# Side-chain substitutions in a nanobody against a ferredoxin subunit

The target is the non-heme iron oxygenase ferredoxin subunit from a Leptospiraceae bacterium.

Target sequence: MSFIKVAKTSDVSENRMTCVNTRHGRIALTRIGDELFAFENTCTHDDGSLDGGEIQGETVSCPRHGALFNIRTGAVERMPATEPIEVFEVRVSGEDIEIKID

Starting nanobody, numbered sequentially along the chain: QVQLQESGGGLVQAGGSLRLSCAASGTFFRILAMGWYRQAPGKEREFVAAITNFGIAAYADSVKGRFTISRDNAKNTVYLQMNSLKPEDTAVYYCAVFVRDLETRRNSAYWGQGTQVTVSS

Modelled complex:
């Protein structure tokens, strides 16, 4: 696994998803306070994107059926999803946001 | 496949402490995170805490500052240290292990059998 550049810090806003495409697939980035988060932009219930979902606290919702995922750990917090999303280690190098993927 | 073995529950007075443990074994998967959920009678299962394979932890608001999740990578074991226990913490606690299957590329959750925690007032 290695860190790759996926965005600039200026591309990411508080409580909003910025979607990027990587060799690993669709990944969403967001900021909560001083922290950056990177998570799989795919609802594990129906394999659709989480685009249009809401970030509230440290959770992201699926817009279609309301599954909730913890964005820090990927854990499911509300059905109908039963499987986690993947989350990624994030670092900032200068103005670049990098994530660790395989 | 992932197999889970839970231990550490029981009866404790309010203000007391318990430590839950969950040992995981398995092959052919990448572990994404491990954690704990709980379910009280008549309620839905709720998230308690999880920790990623790179050591980042998250907690439900109701347990922050009282519960600490940790893992021992050498033993593939996750622990939940529960301090300052309250009667509302009474529930069956389930260990969860979240994996990515390297052949199918799908995420899966594996669950322990459940451990009763009862906090008396």
């Amino acid at each position: 696994m290695s860190f790759i550049k996926v965005a600039k810090t200026s591309d990411v806003s508080e409580n909003r998803m910025t979607c990027v495409n990587t060799r690993h697939g669709r990944i969403a980035l967001t900021r909560i306070g001083d922290e950056l988060f990177a998570f799989e932009n795919t609802c594990t219930h129906d394999d659709g994107s989480l685009d249009g979902g809401e970030i509230q606290g440290e959770t992201v919702s699926c817009p279609r059926h309301g599954a909730l995922f913890n964005i820090r750990t990927g854990a499911v917090e509300r059905m109908p999803a039963t499987e986690p999303i993947e989350v990624f280690e994030v670092r900032v190098s200068g103005e670049d946001i990098e994530i660790k993927i395989d | 496949q992932v197999q889970l073995q839970e231990s550490g529950g029981g009866l404790v007075q309010a203000g007391g402490s318990l430590r839950l443990s969950c040992a995981a074994s398995g092959t052919f998967f990448r572990i994404l995170a491990m954690g704990w959920y709980r379910q009280a009678p008549g309620k839905e299962r709720e998230f308690v805490a999880a920790i990623t394979n790179f050591g980042i932890a998250a907690y439900a608001d109701s347990v922050k500052g009282r519960f600490t999740i940790s893992r021992d990578n050498a033993k593939n074991t996750v622990y939940l240290q529960m301090n300052s226990l309250k009667p509302e913490d009474t529930a069956v606690y389930y260990c969860a292990v979240f994996v990515r299957d390297l052949e199918t590329r799908r995420n899966s959750a594996y669950w322990g059998q459940g451990t009763q925690v009862t906090v008396s007032s």

All structures and binding outcomes below are computed predictions, not laboratory measurements.

## 1. R30H + T52L + A58G

In the starting nanobody, our baseline, Arg30 of CDR1 forms salt bridges with target Glu86 and Asp102. In CDR2, Thr52 lies against target Thr73 and Ala58 against Arg72. The mutant scores far below the baseline, with no reliable binding pose. Lost charge pairing, crowding by leucine or flexibility from glycine could each contribute.

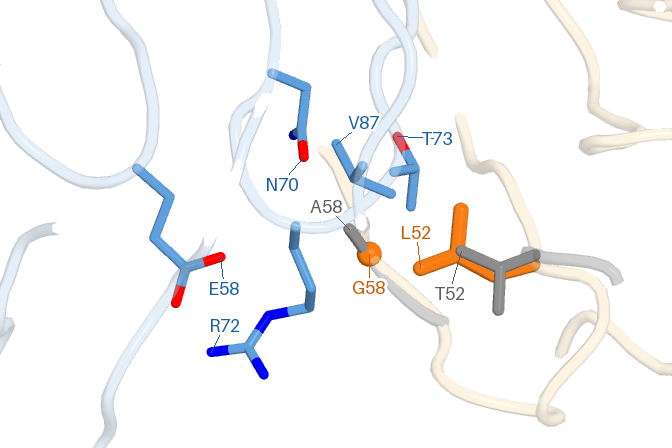
T52L and A58G are overlaid on the earlier pose near target Arg72 and Thr73, with old side chains gray, new ones orange and target residues blue. Throughout, dashed lines are the polar contacts of just the one model drawn; the text goes by what most predictions agree on, which may be fewer bonds.

## 2. A58S

Binder Ala58 offers only a methyl group to target Arg72. With serine, the modelled interface improves greatly, and this mutant becomes the baseline. Ser58 keeps the Arg72 contact and also touches and hydrogen-bonds to Thr73. A hydroxyl probably suits this polar loop because it adds a bond with little extra bulk.

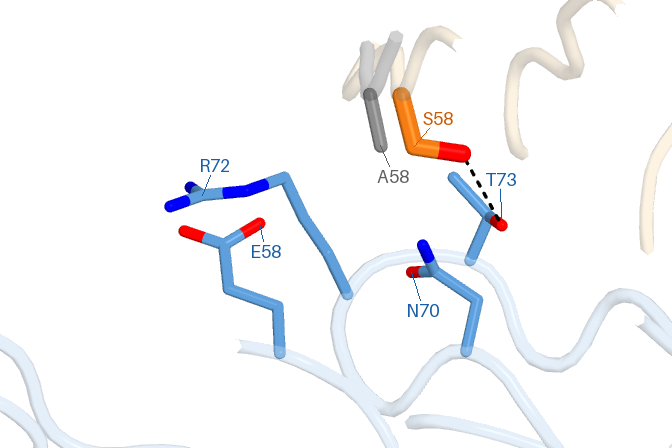
A58S is shown with target Glu58, Asn70, Arg72 and Thr73.

## 3. R30Y + S58L + S108I

Binder Arg30 pairs with target Glu86 and Asp102, Ser58 bonds to Thr73, and Ser108 in CDR3 grazes Glu83 and Pro84. The modelled interface deteriorates sharply, leaving no dependable pose. Tyrosine lacks the charge and leucine the hydroxyl behind those polar contacts, though no single substitution can be blamed.

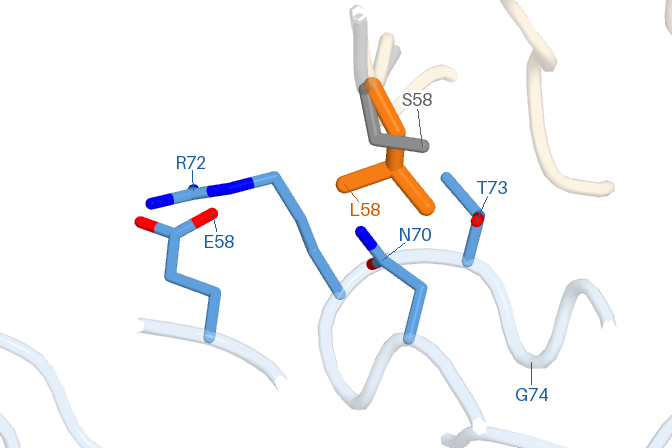
S58L is overlaid on the earlier pose near target Arg72 and Thr73.

## 4. S58L + F98I + N107M

Besides Ser58, the binder's link to target Thr73, this mutant changes two CDR3 residues. Phe98 rests on target Ala75 and Pro84, while Asn107 hydrogen-bonds to Glu40 and the Pro84 backbone. It scores far below the baseline and has no well-defined placement. Replacing hydrogen-bonding groups with nonpolar ones in both loops is a plausible cause.

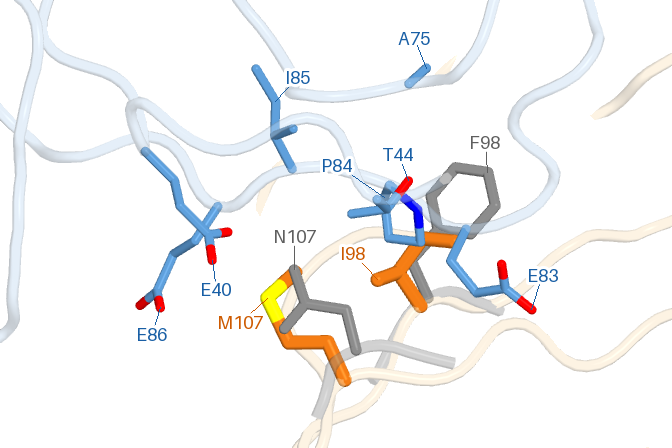
N107M and F98I are overlaid on the earlier pose near target Glu40, Ala75 and Pro84.

## 5. R100I

Arg100 in the binder's CDR3 forms salt bridges with target Glu40 and Glu86. With isoleucine, the modelled interface deteriorates. Ile100 only brushes Glu86, suggesting that a short hydrocarbon is a poor replacement for a long, positive side chain beside these acids.

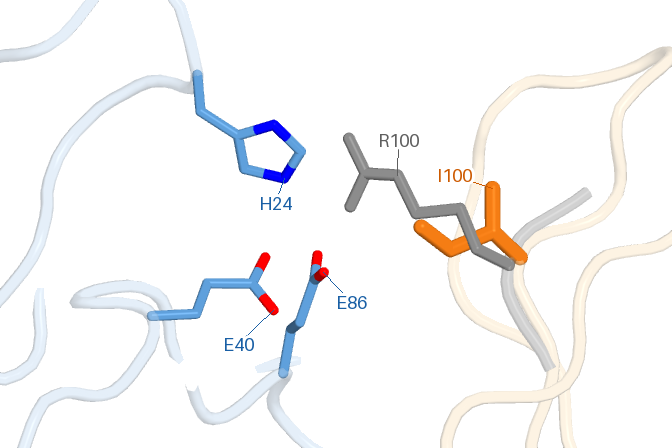
R100I is shown with target His24, Glu40 and Glu86.

## 6. F54M + R106F + N107R

Binder Phe54, in CDR2, lies across the target strand at Val87, Phe88 and Glu89. Arg106 pairs with target Asp47, and Asn107 bonds to Glu40 and Pro84. The result is far below the baseline, without a trustworthy pose. An aromatic ring, a salt bridge and a compact amide disappear together, so their effects cannot be separated here.

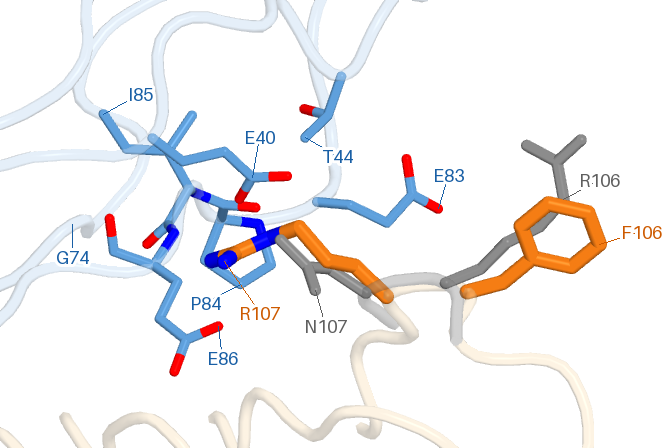
N107R and R106F are overlaid on the earlier pose near target Glu40, Thr44 and Pro84.

## 7. F54I

This substitution changes only the binder ring that covers target Val87, Phe88 and Glu89. The modelled interface deteriorates severely, and no convincing pose remains. Isoleucine is also hydrophobic, so the strand probably favors the broad, flat shape of phenylalanine over a branched chain.

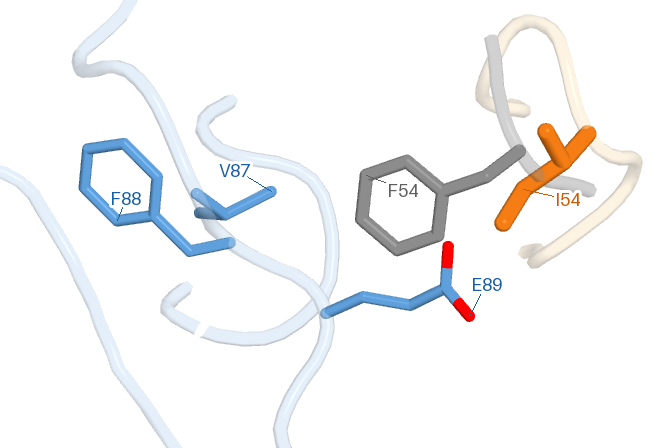
F54I is shown with target Val87, Phe88 and Glu89.

## 8. I56F

Ile56 in the binder's CDR2 leans on target Arg72. The phenylalanine mutant scores about level with the baseline and is not kept. Phe56 touches the same arginine, while binder Tyr37 loses its packing against target Val76. Either hydrophobic shape seems adequate at position 56.

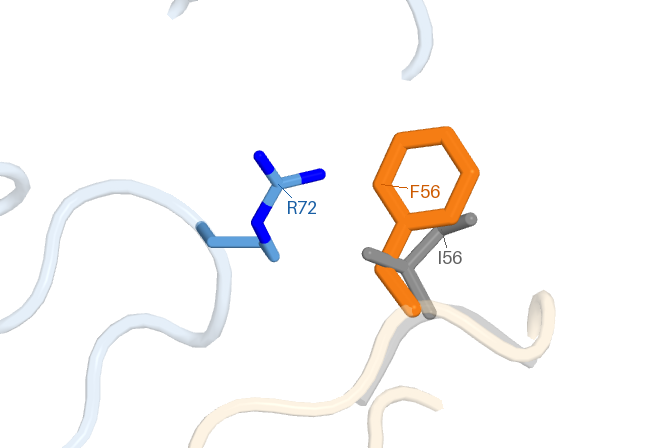
I56F is shown with target Arg72.

## 9. A57P

Binder Ala57 makes only glancing contact with target Arg72 and Thr73. Proline leaves the modelled interface about as good as before, and the baseline stands. Pro57 is equally peripheral, which may explain why it is tolerated, although binder Tyr37 again loses its packing on target Val76.

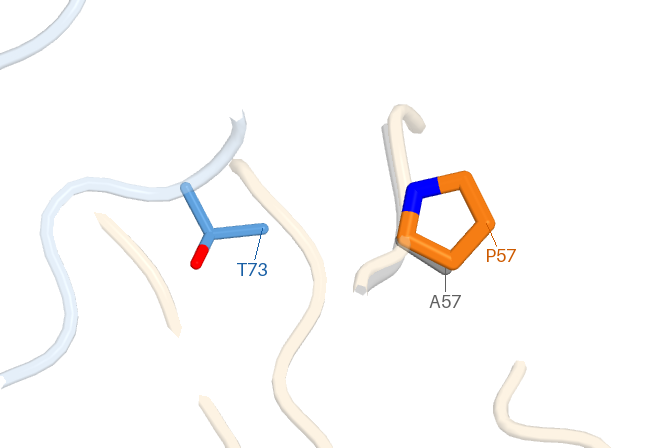
A57P is shown with target Thr73.

## 10. F29D

Phe29, in the binder's CDR1, has no consistent partner on the target. The aspartate mutant scores above the baseline and replaces it. Asp29 has no consistent partner either, so the contacts do not explain the gain. An indirect effect on the loop is possible.

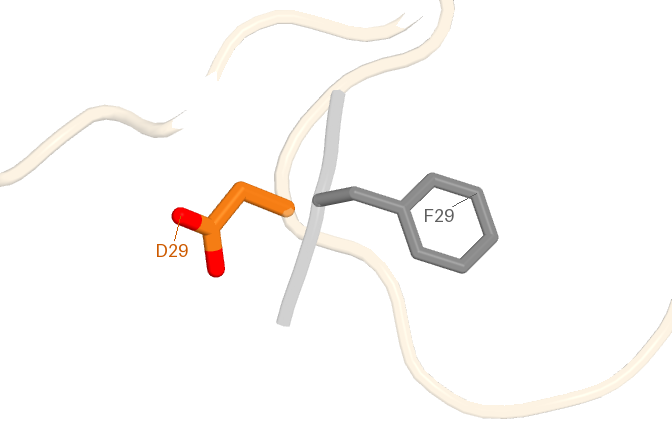
F29D is shown with no target residue close enough to draw.

## 11. A57T + F98R + N107S

Binder Ala57 skims target Arg72 and Thr73, Phe98 covers Ala75 and Pro84, and Asn107 bonds to Glu40 and Pro84. The modelled interface deteriorates drastically, with no reliable pose. A long, charged side chain may fit poorly against the nonpolar Ala75 and Pro84, but F98R is not tested alone.

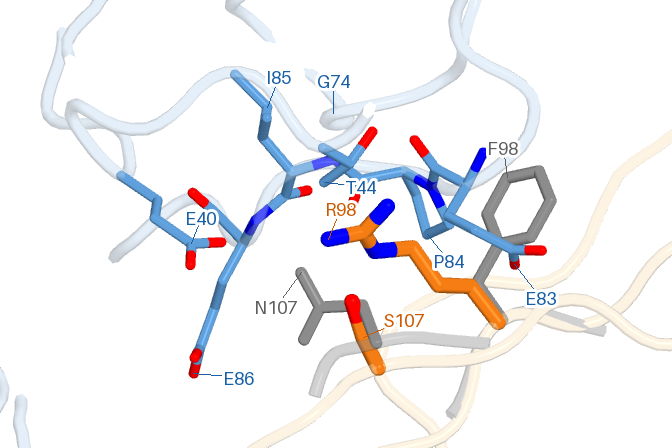
F98R and N107S are overlaid on the earlier pose near target Glu40, Glu83 and Pro84.

## 12. R106Y

Binder Arg106 reaches target Asp47 to form a salt bridge. Tyrosine here scores below the baseline. Tyr106 scarcely meets Asp47, and the likely cost is the missing positive charge, which a neutral phenol cannot supply.

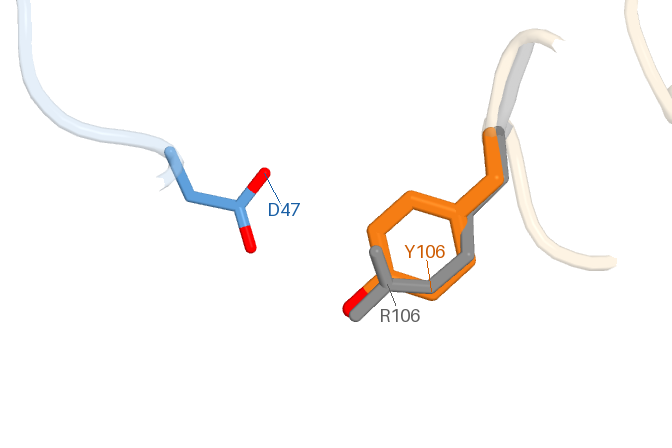
R106Y is shown with target Asp47.

## 13. S58R + R106G + S108D

Binder Ser58 contacts target Arg72 and Thr73, Arg106 pairs with Asp47, and Ser108 sits at the edge of Glu83 and Pro84. This combination scores far below the baseline and yields no credible pose. Charge offers a possible explanation: the substitutions put arginine near target Arg72, put aspartate near Glu83 and remove the partner of Asp47.

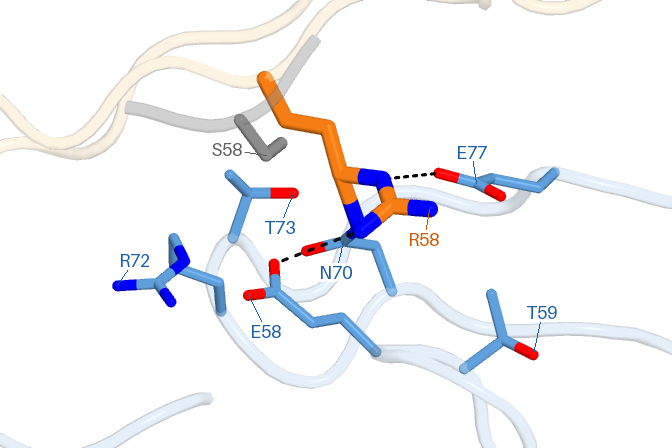
S58R is shown with target Glu58, Arg72, Thr73 and Glu77.

## 14. T52V + F98G + A109Y

Binder Thr52 touches target Thr73, Phe98 rests on Ala75 and Pro84, and Ala109 in CDR3 hydrogen-bonds to Glu83 through its backbone. The modelled interface improves, and all three substitutions enter the baseline.

Val52 keeps the Thr73 contact, while Gly98 hardly reaches Pro84. Tyr109 retains the backbone bond, lies against Val76, Glu83 and Pro84, and hydrogen-bonds to the Val76 backbone. Removing one ring may make room for the other, although no substitution is isolated. Elsewhere, binder Arg30 gains a hydrogen bond to target His24, and binder Arg100 loses its salt bridges, which therefore seem dispensable in this setting.

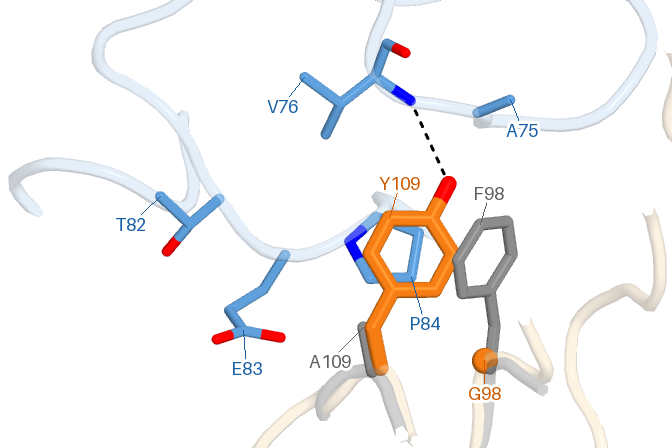
A109Y and F98G are shown with target Ala75, Val76, Glu83 and Pro84.

## 15. F54M

Binder Phe54 still covers target Val87, Phe88 and Glu89. With methionine, the mutant falls far below the baseline and has no settled pose. A flexible hydrophobic chain serves no better than branched isoleucine, strengthening the case for a ring. This substitution may also have been enough to disrupt mutant 6.

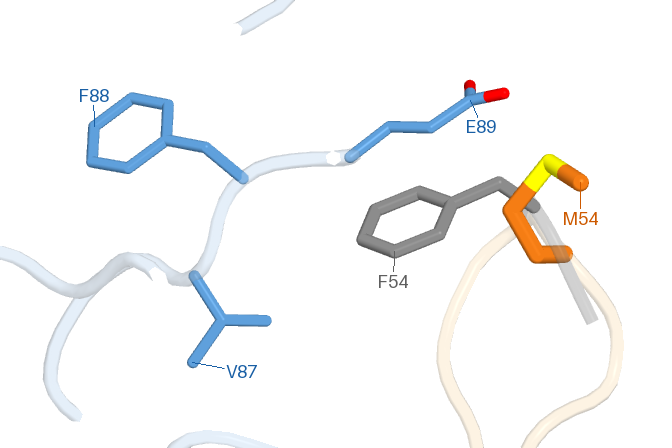
F54M is shown with target Val87, Phe88 and Glu89.

## 16. N107F

Binder Asn107 touches target Pro84 and hydrogen-bonds to its backbone and to Glu40. On changing it to phenylalanine, the modelled interface deteriorates greatly. Phe107 lies on Pro84, Ile85 and Glu86 but makes neither bond.

The binder's other contacts shift as well. Arg30 loses target His24 and its salt bridge to Glu86, and Leu32 also leaves Glu86. Arg30 and Asn53 now meet target Asp102, and Arg100 regains Glu86. The bulky ring apparently trades well-placed polar contacts for a poorer arrangement.

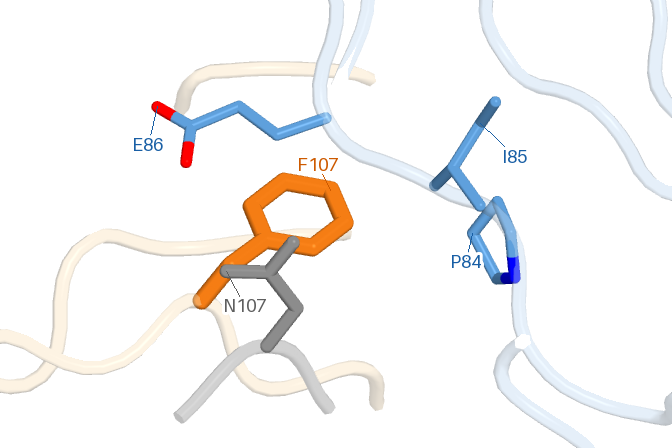
N107F is shown near target Pro84, Ile85 and Glu86, with the old binder overlaid on the new pose.

## 17. N107S

Here serine replaces binder Asn107, the partner of target Glu40 and Pro84. The mutant scores about the same as the baseline and is not adopted. Ser107 loses Glu40 but keeps the packing and backbone bond at Pro84, suggesting that a small hydrogen-bond donor suffices.

Gains and losses elsewhere may offset each other. Binder Arg100 recovers its salt bridges to target Glu40 and Glu86, while binder Arg30 loses His24 and binder Asp29 approaches the like-charged target Asp102.

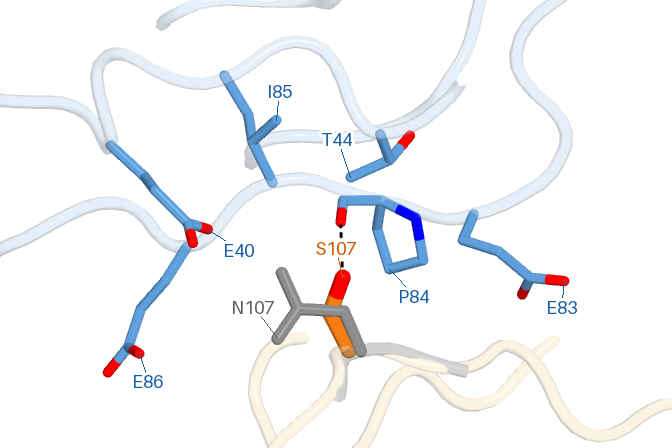
N107S is shown with target Glu40, Pro84 and Glu86.

## What the predictions favor

The best design is mutant 14, carrying F29D + T52V + A58S + F98G + A109Y. It scores far above the starting nanobody, and its interface is predicted with confidence.

Final sequence: QVQLQESGGGLVQAGGSLRLSCAASGTFDRILAMGWYRQAPGKEREFVAAIVNFGIASYADSVKGRFTISRDNAKNTVYLQMNSLKPEDTAVYYCAVGVRDLETRRNSYYWGQGTQVTVSS

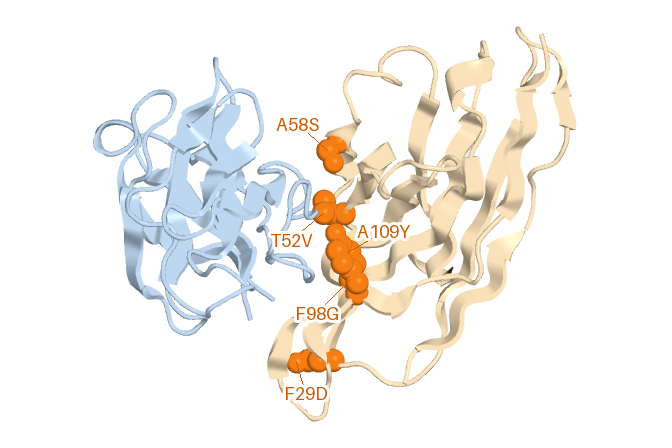
The final complex has the target in pale blue, the binder in pale orange and the side chains that differ from the start as orange spheres.

In CDR2, the predictions favor phenylalanine at position 54 against the target's Val87–Glu89 strand, and a small hydroxyl at 58 for target Thr73. Binder Ala50 and Val52 also rest on Thr73, while position 56 accepts either isoleucine or phenylalanine against Arg72.

In CDR3, they favor arginine at 106 for target Asp47 and a small polar residue at 107 for the Pro84 backbone. Tyr109 covers target Val76, Glu83 and Pro84, but is supported only together with Gly98 and Val52. Arg100 is preferred to isoleucine, even though its salt bridges come and go.

Binder Arg30 and Leu32 meet target Glu86, and framework residues Tyr37 and Phe47 cover target Ala75–Glu77, though none is tested alone. Aspartate is favored at binder position 29 for reasons the contacts do not reveal.

The predictions argue against aliphatic replacements for Phe54, a bulky ring at 107, and neutral replacements for Arg100 or Arg106. Large side chains at 58 are also suspect, but appear only in combination with other substitutions.